Fitting a minibinder to an SseB domain from Corynebacterium

A site built largely from loops poses an awkward chemical problem: oily side chains that favor burial lie beside backbone groups that need hydrogen bonds. The SseB protein N-terminal domain-containing protein from Corynebacterium presented such a surface to a 93-residue helical minibinder, whose variants were ranked one replacement at a time against the running best. All structures and binding outcomes here were predicted by computer, and none was measured.

Target sequence: MGILDSLRNLLGADAVPRLVDYPEELAMTEVDALEVHTAHITPDTKEILVIITLDPRAFRLAKSTTEPLRMTCGKNRPVTWIPVRKEALPALDPTLGWIIPLSPATREELSALDDDTAEVELKSVNVGLVVTEVVI

Starting binder sequence: SLLDKVLIVIAFFIQMGLYSIAIGFAEEFVKENPQYEKELGAQIQQIKGKKDANFSKKEIKLLFDKFLKKYKKYLGKNAKKFKKIFDKVLKQQ

Backbone model:
């Protein structure tokens, strides 16, 4: 990409910097619990484990989605699940919030989980899930 | 929030293929804002080892000055602080 093309993209009226390619239209759903915490996987690496606390309906939606799906919960940072062709690391995007790549291996791993799973650390991606009931 | 503002700046660098600058900027920002170390680590982890786009320092400065002008209202007082961090990081390149 040359400098003139870069300036055109930057100066575009609705341009927002993007970390990844994603469709202009995304499926969106508001969920009842959605919170993200981060940890280092080991003390001697900078690799990040993304720990997502979500309600059971949000968990079932993440297990079943075949298209990009943006989850929101009030003013909390969104989580966006994006099907990808190959394994990738989670990323934090200024617009989409936490991007969770769903490789074929990850989608297979998720689909194998019971709907009543309380916690799991995924093997195919640096993501942990904590499924919590919403207190009314 | 301050985190949201710095996320847009770093995403701009990544979108332009300025990976070394994105990493350096995040590192300089974390020195004064250590509470965001993990979040900014996650933002830049996908670009580690990627090759920078072939822009001169002059071109990179032009791109960032245009970005700051476009986002000046949104960034507010942080635009000046981010310019200082950028200038320091660019000198180190």
């Amino acid at each position: 990409m040359g400098i003139l093309d870069s300036l055109r993209n930057l100066l575009g009226a609705d341009a927002v910097p993007r970390l990844v390619d994603y469709p202009e239209e995304l499926a969106m759903t508001e969920v009842d619990a959605l919170e993200v915490h981060t940890a280092h996987i080991t003390p001697d690496t900078k690799e990040i484990l993304v720990i997502i606390t979500l309600d059971p309906r949000a968990f079932r939606l993440a297990k079943s989605t075949t298209e990009p799906l943006r989850m929101t919960c009030g003013k909390n940072r969104p989580v966006t699940w994006i099907p990808v062709r190959k394994e990738a690391l989670p990323a934090l995007d200024p617009t989409l919030g936490w991007i969770i790549p769903l490789s074929p291996a990850t989608r297979e791993e998720l689909s194998a989980l019971d709907d009543d799973t309380a916690e799991v650390e995924l093997k195919s991606v640096n993501v942990g899930l904590v499924v919590t009931e919403v207190v009314i | 929030s301050l985190l949201d503002k710095v996320l847009i700046v770093i995403a701009f660098f990544i979108q332009m293929g300025l990976y070394s600058i994105a990493i350096g900027f995040a590192e300089e920002f974390v020195k004064e804002n250590p509470q965001y170390e993990k979040e900014l680590g996650a933002q830049i982890q996908q670009i580690k080892g990627k090759k920078d786009a072939n822009f001169s320092k002059k071109e990179i400065k032009l791109l960032f000055d245009k970005f700051l002008k476009k986002y000046k209202k949104y960034l507010g007082k942080n635009a000046k602080k981010f310019k200082k961090i950028f200038d320091k990081v660019l000198k180190q390149q």

In the starting model, binder helix 1 lay against target P17, L19, L92 and P94. Helix 3 met target residues 38 to 40 and the region from L89 to W98, while helix 4 ran along the target's N-terminal segment.

The first design, E39Y in binder helix 3, was predicted to weaken binding. The glutamate had rested against target L92, whereas the tyrosine variant could not be placed reliably. The ring may have been too bulky, but there were no new contacts to confirm that.

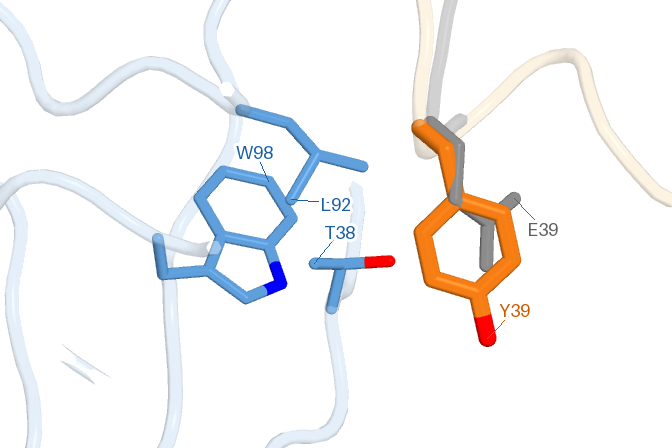
E39Y, with the old side chain in gray, the new one in orange, and target T38, L92 and W98 in blue. Only one of the repeated predictions is pictured each time, with dashes for its possible hydrogen bonds; the text follows the consensus of the predictions, so the two can differ.

F67S, in helix 4, left the ranking essentially unchanged. The phenylalanine had only grazed target L10 and P17, and serine settled against L10, suggesting that the large ring contributed little in this design. It was not replaced in the running best.

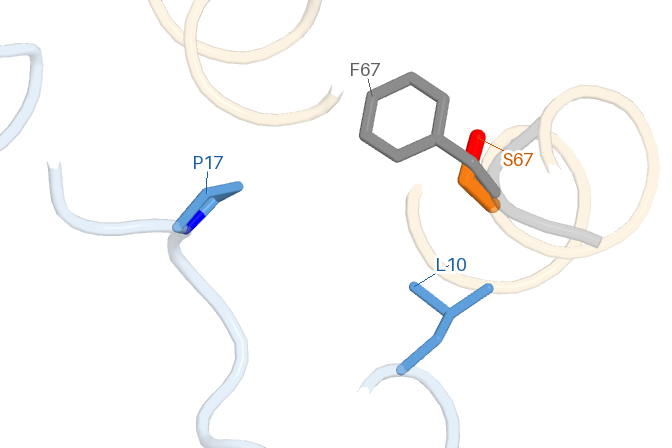
F67S beside target L10 and P17.

K70E, one turn along helix 4, came out behind in the prediction. Lysine had hydrogen-bonded to the backbone of target L10 and G12, and the variant had no dependable placement. Glutamate cannot donate hydrogen bonds to backbone carbonyls, which may have mattered in this starting sequence.

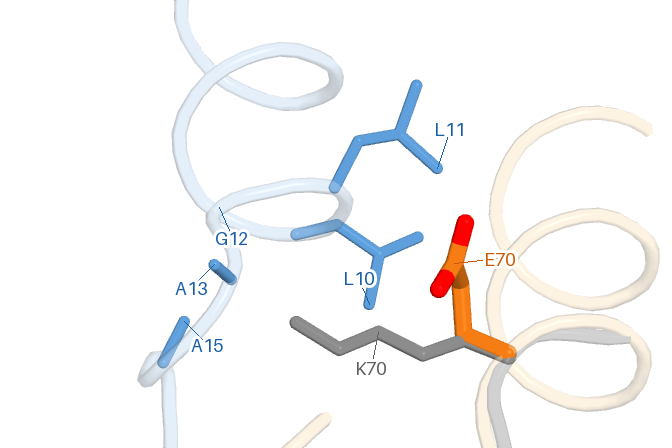
K70E overlaid on the earlier pose, with target L10, G12 and their neighbors.

Y74N, also in helix 4, ranked higher and became the running best. Tyrosine had made no consistent target contact. Asparagine brushed target V16, and binder Y71 gained a contact with target P17, so the smaller residue may have helped its neighbor fit against the loop.

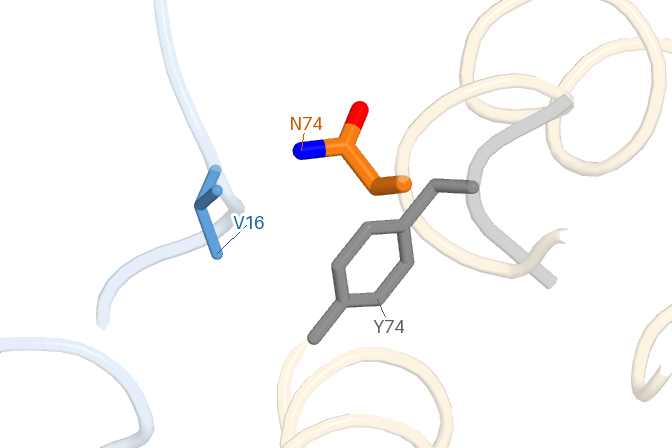
Y74N beside target V16.

K70E, repeated with N74 in place, came out about level and was not kept. Here lysine had hydrogen-bonded to the backbone of target L10, L11 and A13, while glutamate simply leaned on L11. Binder M16 gained contact with target S6, as binder L63 lost S6 and F67 lost L10. The cost of reversing this charge apparently depended on the surrounding sequence.

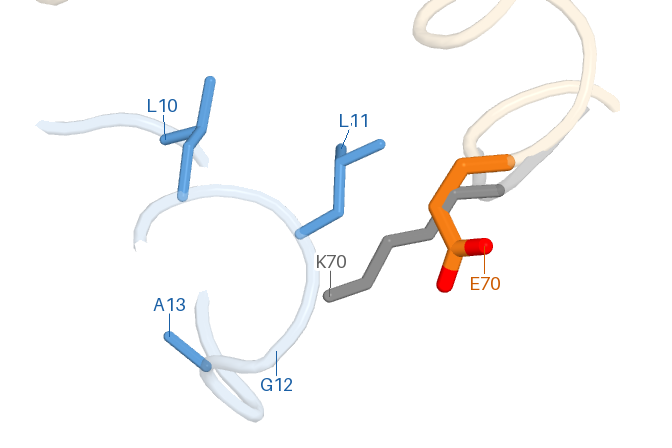
K70E with target L10, L11, G12 and A13.

Q15L, in helix 1, was a far poorer predicted binder. Glutamine had lain against target P17, and with leucine no trustworthy complex emerged. Leucine might seem a natural partner for a proline ring, so that contact alone did not explain the loss.

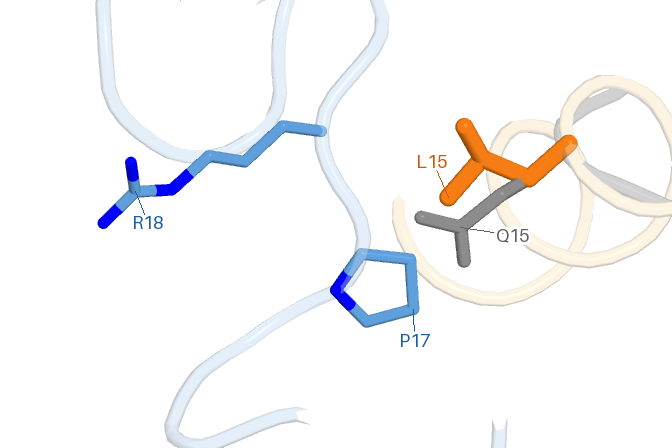
Q15L overlaid on the earlier pose, near target P17 and R18.

Q43N, in helix 3, was predicted to strengthen binding greatly and joined Y74N in the running best. Both amides touched target L92 and hydrogen-bonded to its backbone. Elsewhere, binder F67 gained target P17 and binder Y71 gained target V16. Making the same bond with a side chain one methylene shorter perhaps let the whole binder sit more snugly.

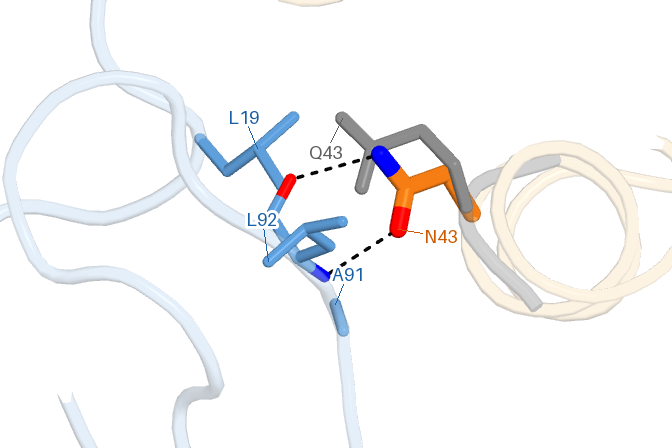
Q43N among target L19, A91 and L92.

With K66A, in helix 4, the prediction hardly moved, and the running best kept its lysine. That side chain had lain along target L7, while alanine only skimmed target L7 and L10. Binder L62 and F67 also lost their respective contacts with those leucines, suggesting some slack along this edge.

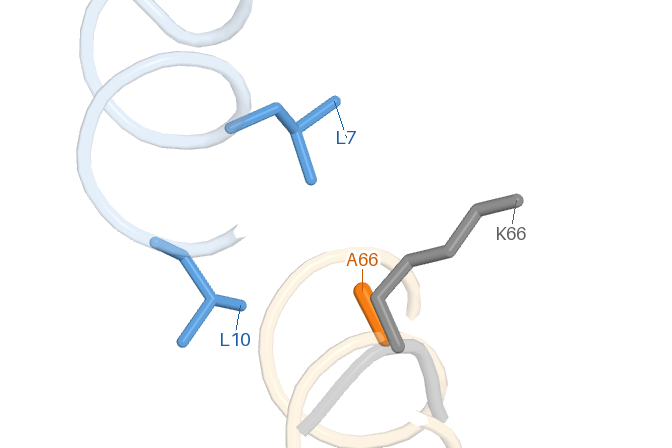
K66A beside target L7 and L10.

K38L, in helix 3, ranked about the same and was set aside. Leucine met target T38, A39, H40 and I48 just as lysine had, so the hydrocarbon part probably mattered more than the charge. Binder E37 lost its hydrogen bond to target H40, and binder A42 and Q45 each lost an interaction with target I48, at no clear net cost.

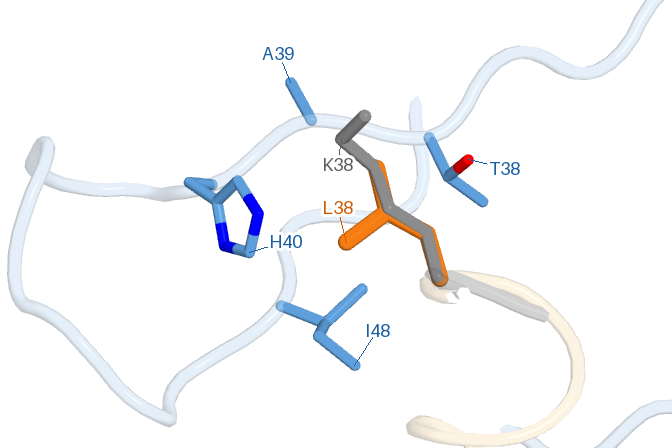
K38L with target T38, A39, H40 and I48.

F12K, in helix 1, ranked far lower. The ring had covered target L10 and P17. Lysine retained P17 and hydrogen-bonded to the L10 backbone, but binder F55 lost target G2 and I3, and binder L63 also lost I3. A hydrogen bond seemed a poor exchange for aromatic cover on this oily patch.

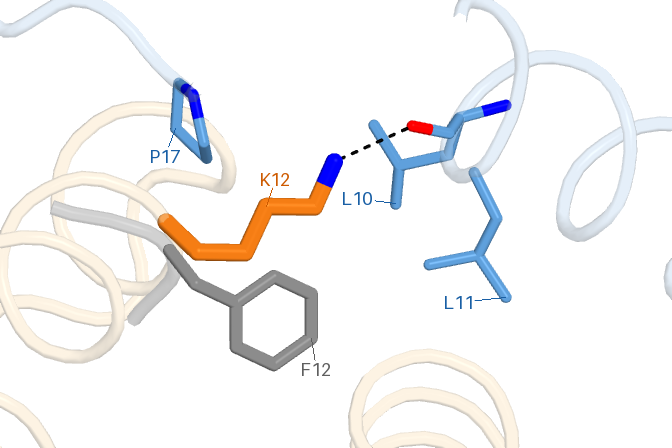
F12K near target L10, L11 and P17.

The design carrying A42E, in helix 3, came out far behind in the prediction. Alanine's methyl group had nestled against target I48 and W98, and the variant found no convincing position. Glutamate likely brought too much bulk, along with a charge, to a tight nonpolar spot.

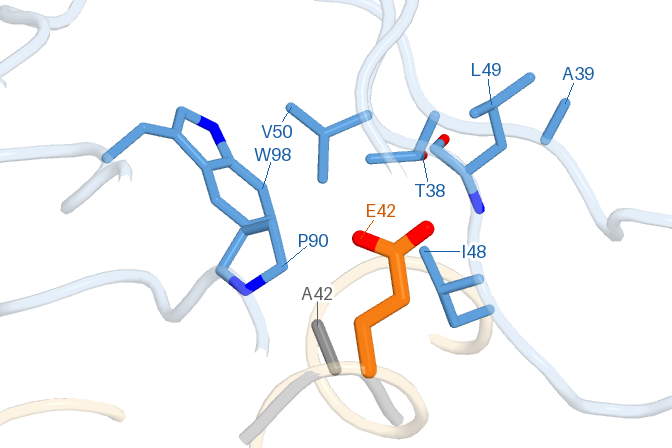
A42E overlaid on the earlier pose, with target residues including I48, P90 and W98.

L63P, in helix 4, made a poorer predicted binder. Leucine had touched target I3, S6 and L7, and proline kept I3 and L7. Binder Q15 and M16 picked up contacts, but E59, L62 and F67 lost theirs with the target's N-terminal helix. Proline, which lacks a backbone NH, may have distorted helix 4.

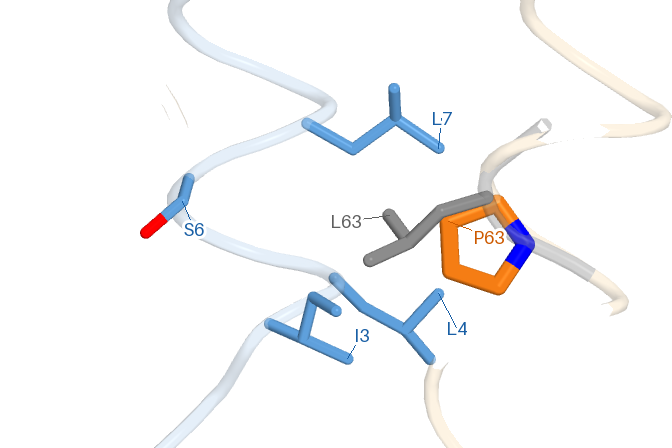
L63P beside target I3, L4, S6 and L7.

M16R, in helix 1, ranked lower. Methionine had made only glancing contact with target S6, and arginine found no lasting partner. Binder F12 lost target L10, and binder F55 lost target G2 and I3, so the long charged side chain may have disturbed nearby packing.

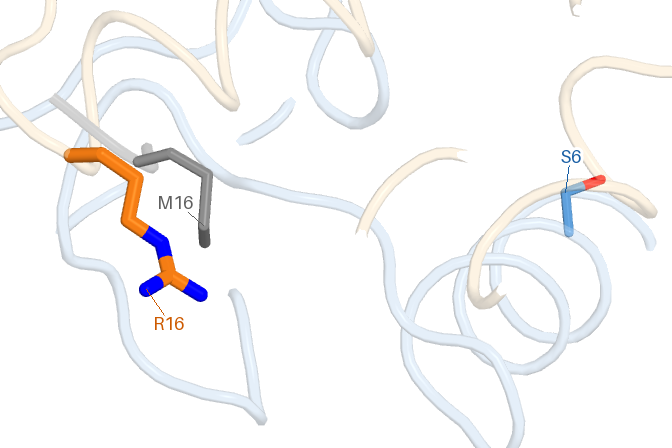
M16R near target S6.

Q46D, in helix 3, was predicted to weaken binding sharply. Glutamine had touched target L89 and hydrogen-bonded to the backbone of L89 and P90, while the aspartate variant's placement was uncertain. A negative charge facing backbone carbonyls was a plausible cause.

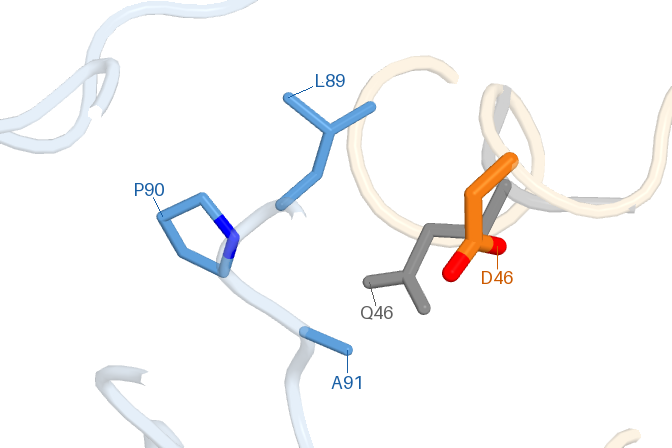
Q46D overlaid on the earlier pose, with target L89, P90 and A91.

Q46A, at the same position, came out ahead in the prediction and was carried forward with Y74N and Q43N. Alanine gave up the hydrogen bonds but stayed against target L89, and binder N43 gained contact with target A91. The bonds thus appeared dispensable, pointing to aspartate's own chemistry as its problem. A small neutral residue may have let the loop approach more easily.

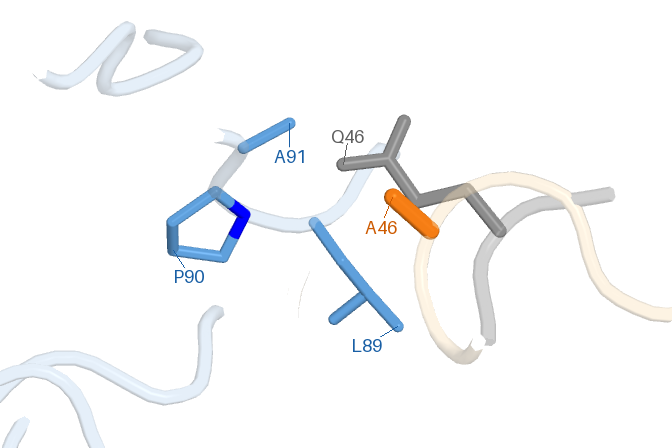
Q46A with target L89, P90 and A91.

A11M, in helix 1, gave a much poorer predicted binder. Alanine had been enclosed by target P17, R18, L19 and P94, and methionine yielded no reliable arrangement of the two proteins. There was probably room for little more than a methyl group between those loops.

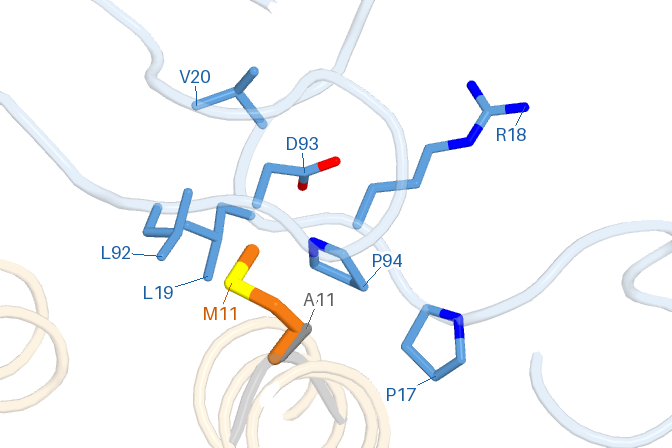
A11M overlaid on the earlier pose, with target residues including P17, R18, L19 and P94.

L63S, in helix 4, fell far behind in the prediction. Serine held none of leucine's contacts with target I3, S6 and L7, and the binder shifted, separating its A11 from target R18 and L19 and its F55 from target G2. Since proline had preserved some contact here and cost less, nonpolar surface seemed to be what this position needed.

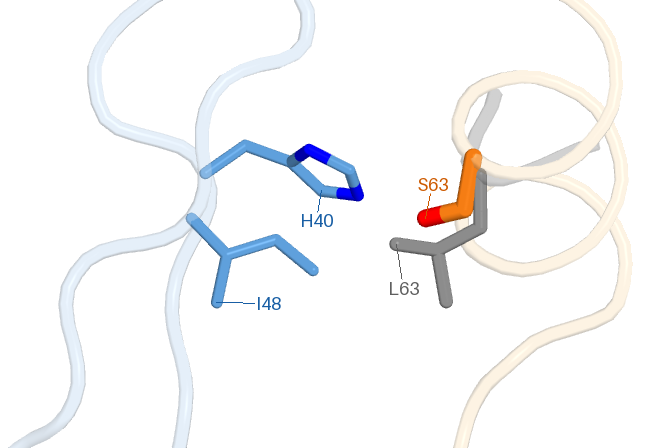
L63S with the old binder overlaid on the new pose, showing target H40 and I48.

L3Q, near the start of binder helix 1, ranked much lower. Leucine had only brushed target R77 and L92, yet with glutamine, which had no regular target partner, the binder moved to a different position. Such light contacts did not account for so large an effect.

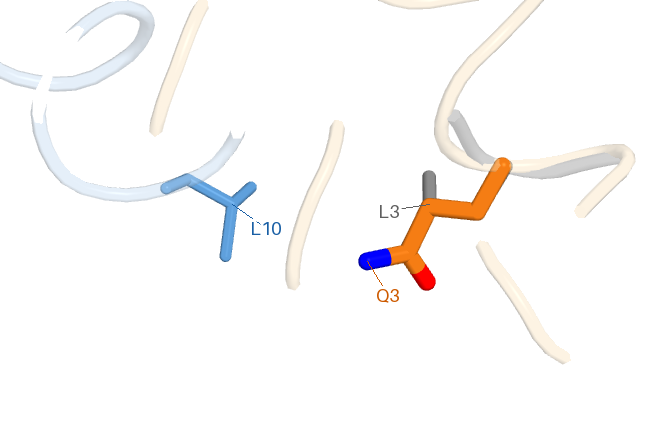
L3Q with the old binder overlaid on the new pose, showing target L10.

L7F, in binder helix 1, was predicted to weaken binding substantially. Leucine had spanned target L92 and P94, but phenylalanine touched only L92. Binder E39 gained target W98, and binder K70 traded packing against target A13 for a hydrogen bond to the L10 backbone. The flat ring presumably fitted this loop less well than branched leucine.

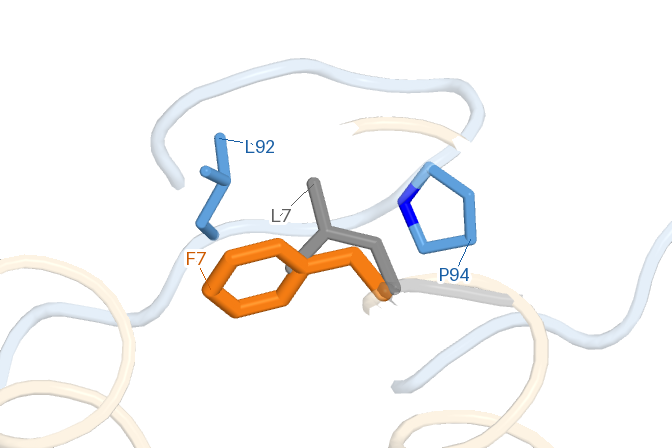
Binder L7F beside target L92 and P94.

The best design overall combined Q43N, Q46A and Y74N, and was a far better predicted binder than the start, with a confidently modelled interface.

Final binder sequence: SLLDKVLIVIAFFIQMGLYSIAIGFAEEFVKENPQYEKELGANIQAIKGKKDANFSKKEIKLLFDKFLKKYKKNLGKNAKKFKKIFDKVLKQQ

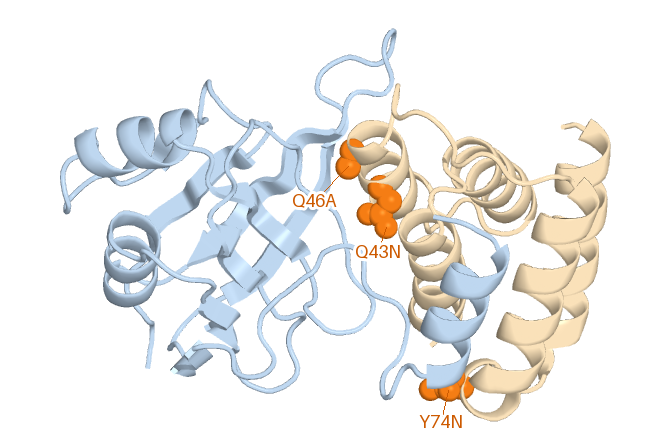
The final complex, with the target in pale blue, the binder in pale orange, and the side chains changed by Q43N, Q46A and Y74N as orange spheres.

The predictions favored a closely fitted, mostly nonpolar face on binder helix 1: leucine at 7 against target L92 and P94, alanine at 11 between the loops, and phenylalanine at 12 over target L10 and P17. Binder L3, Q15 and M16 each outranked the one alternative tried, despite modest contacts. The salt bridge from binder D4 to target R77 persisted but went untested.

On binder helix 3, they favored short side chains: alanine at 42 against target I48 and W98, asparagine at 43 bonding to the target L92 backbone, and alanine at 46 against target L89. On helix 4, they favored leucine at 63 for the target's N-terminal helix and asparagine over tyrosine at 74. Binder positions 38, 66 and 67 tolerated the replacements tried, while glutamate at 70 was tolerated only after Y74N. The changes to avoid, by these predictions, were extra bulk at binder positions 7, 11 and 39, positive charge at 12 and 16, negative charge at 42 and 46, and serine or proline at 63.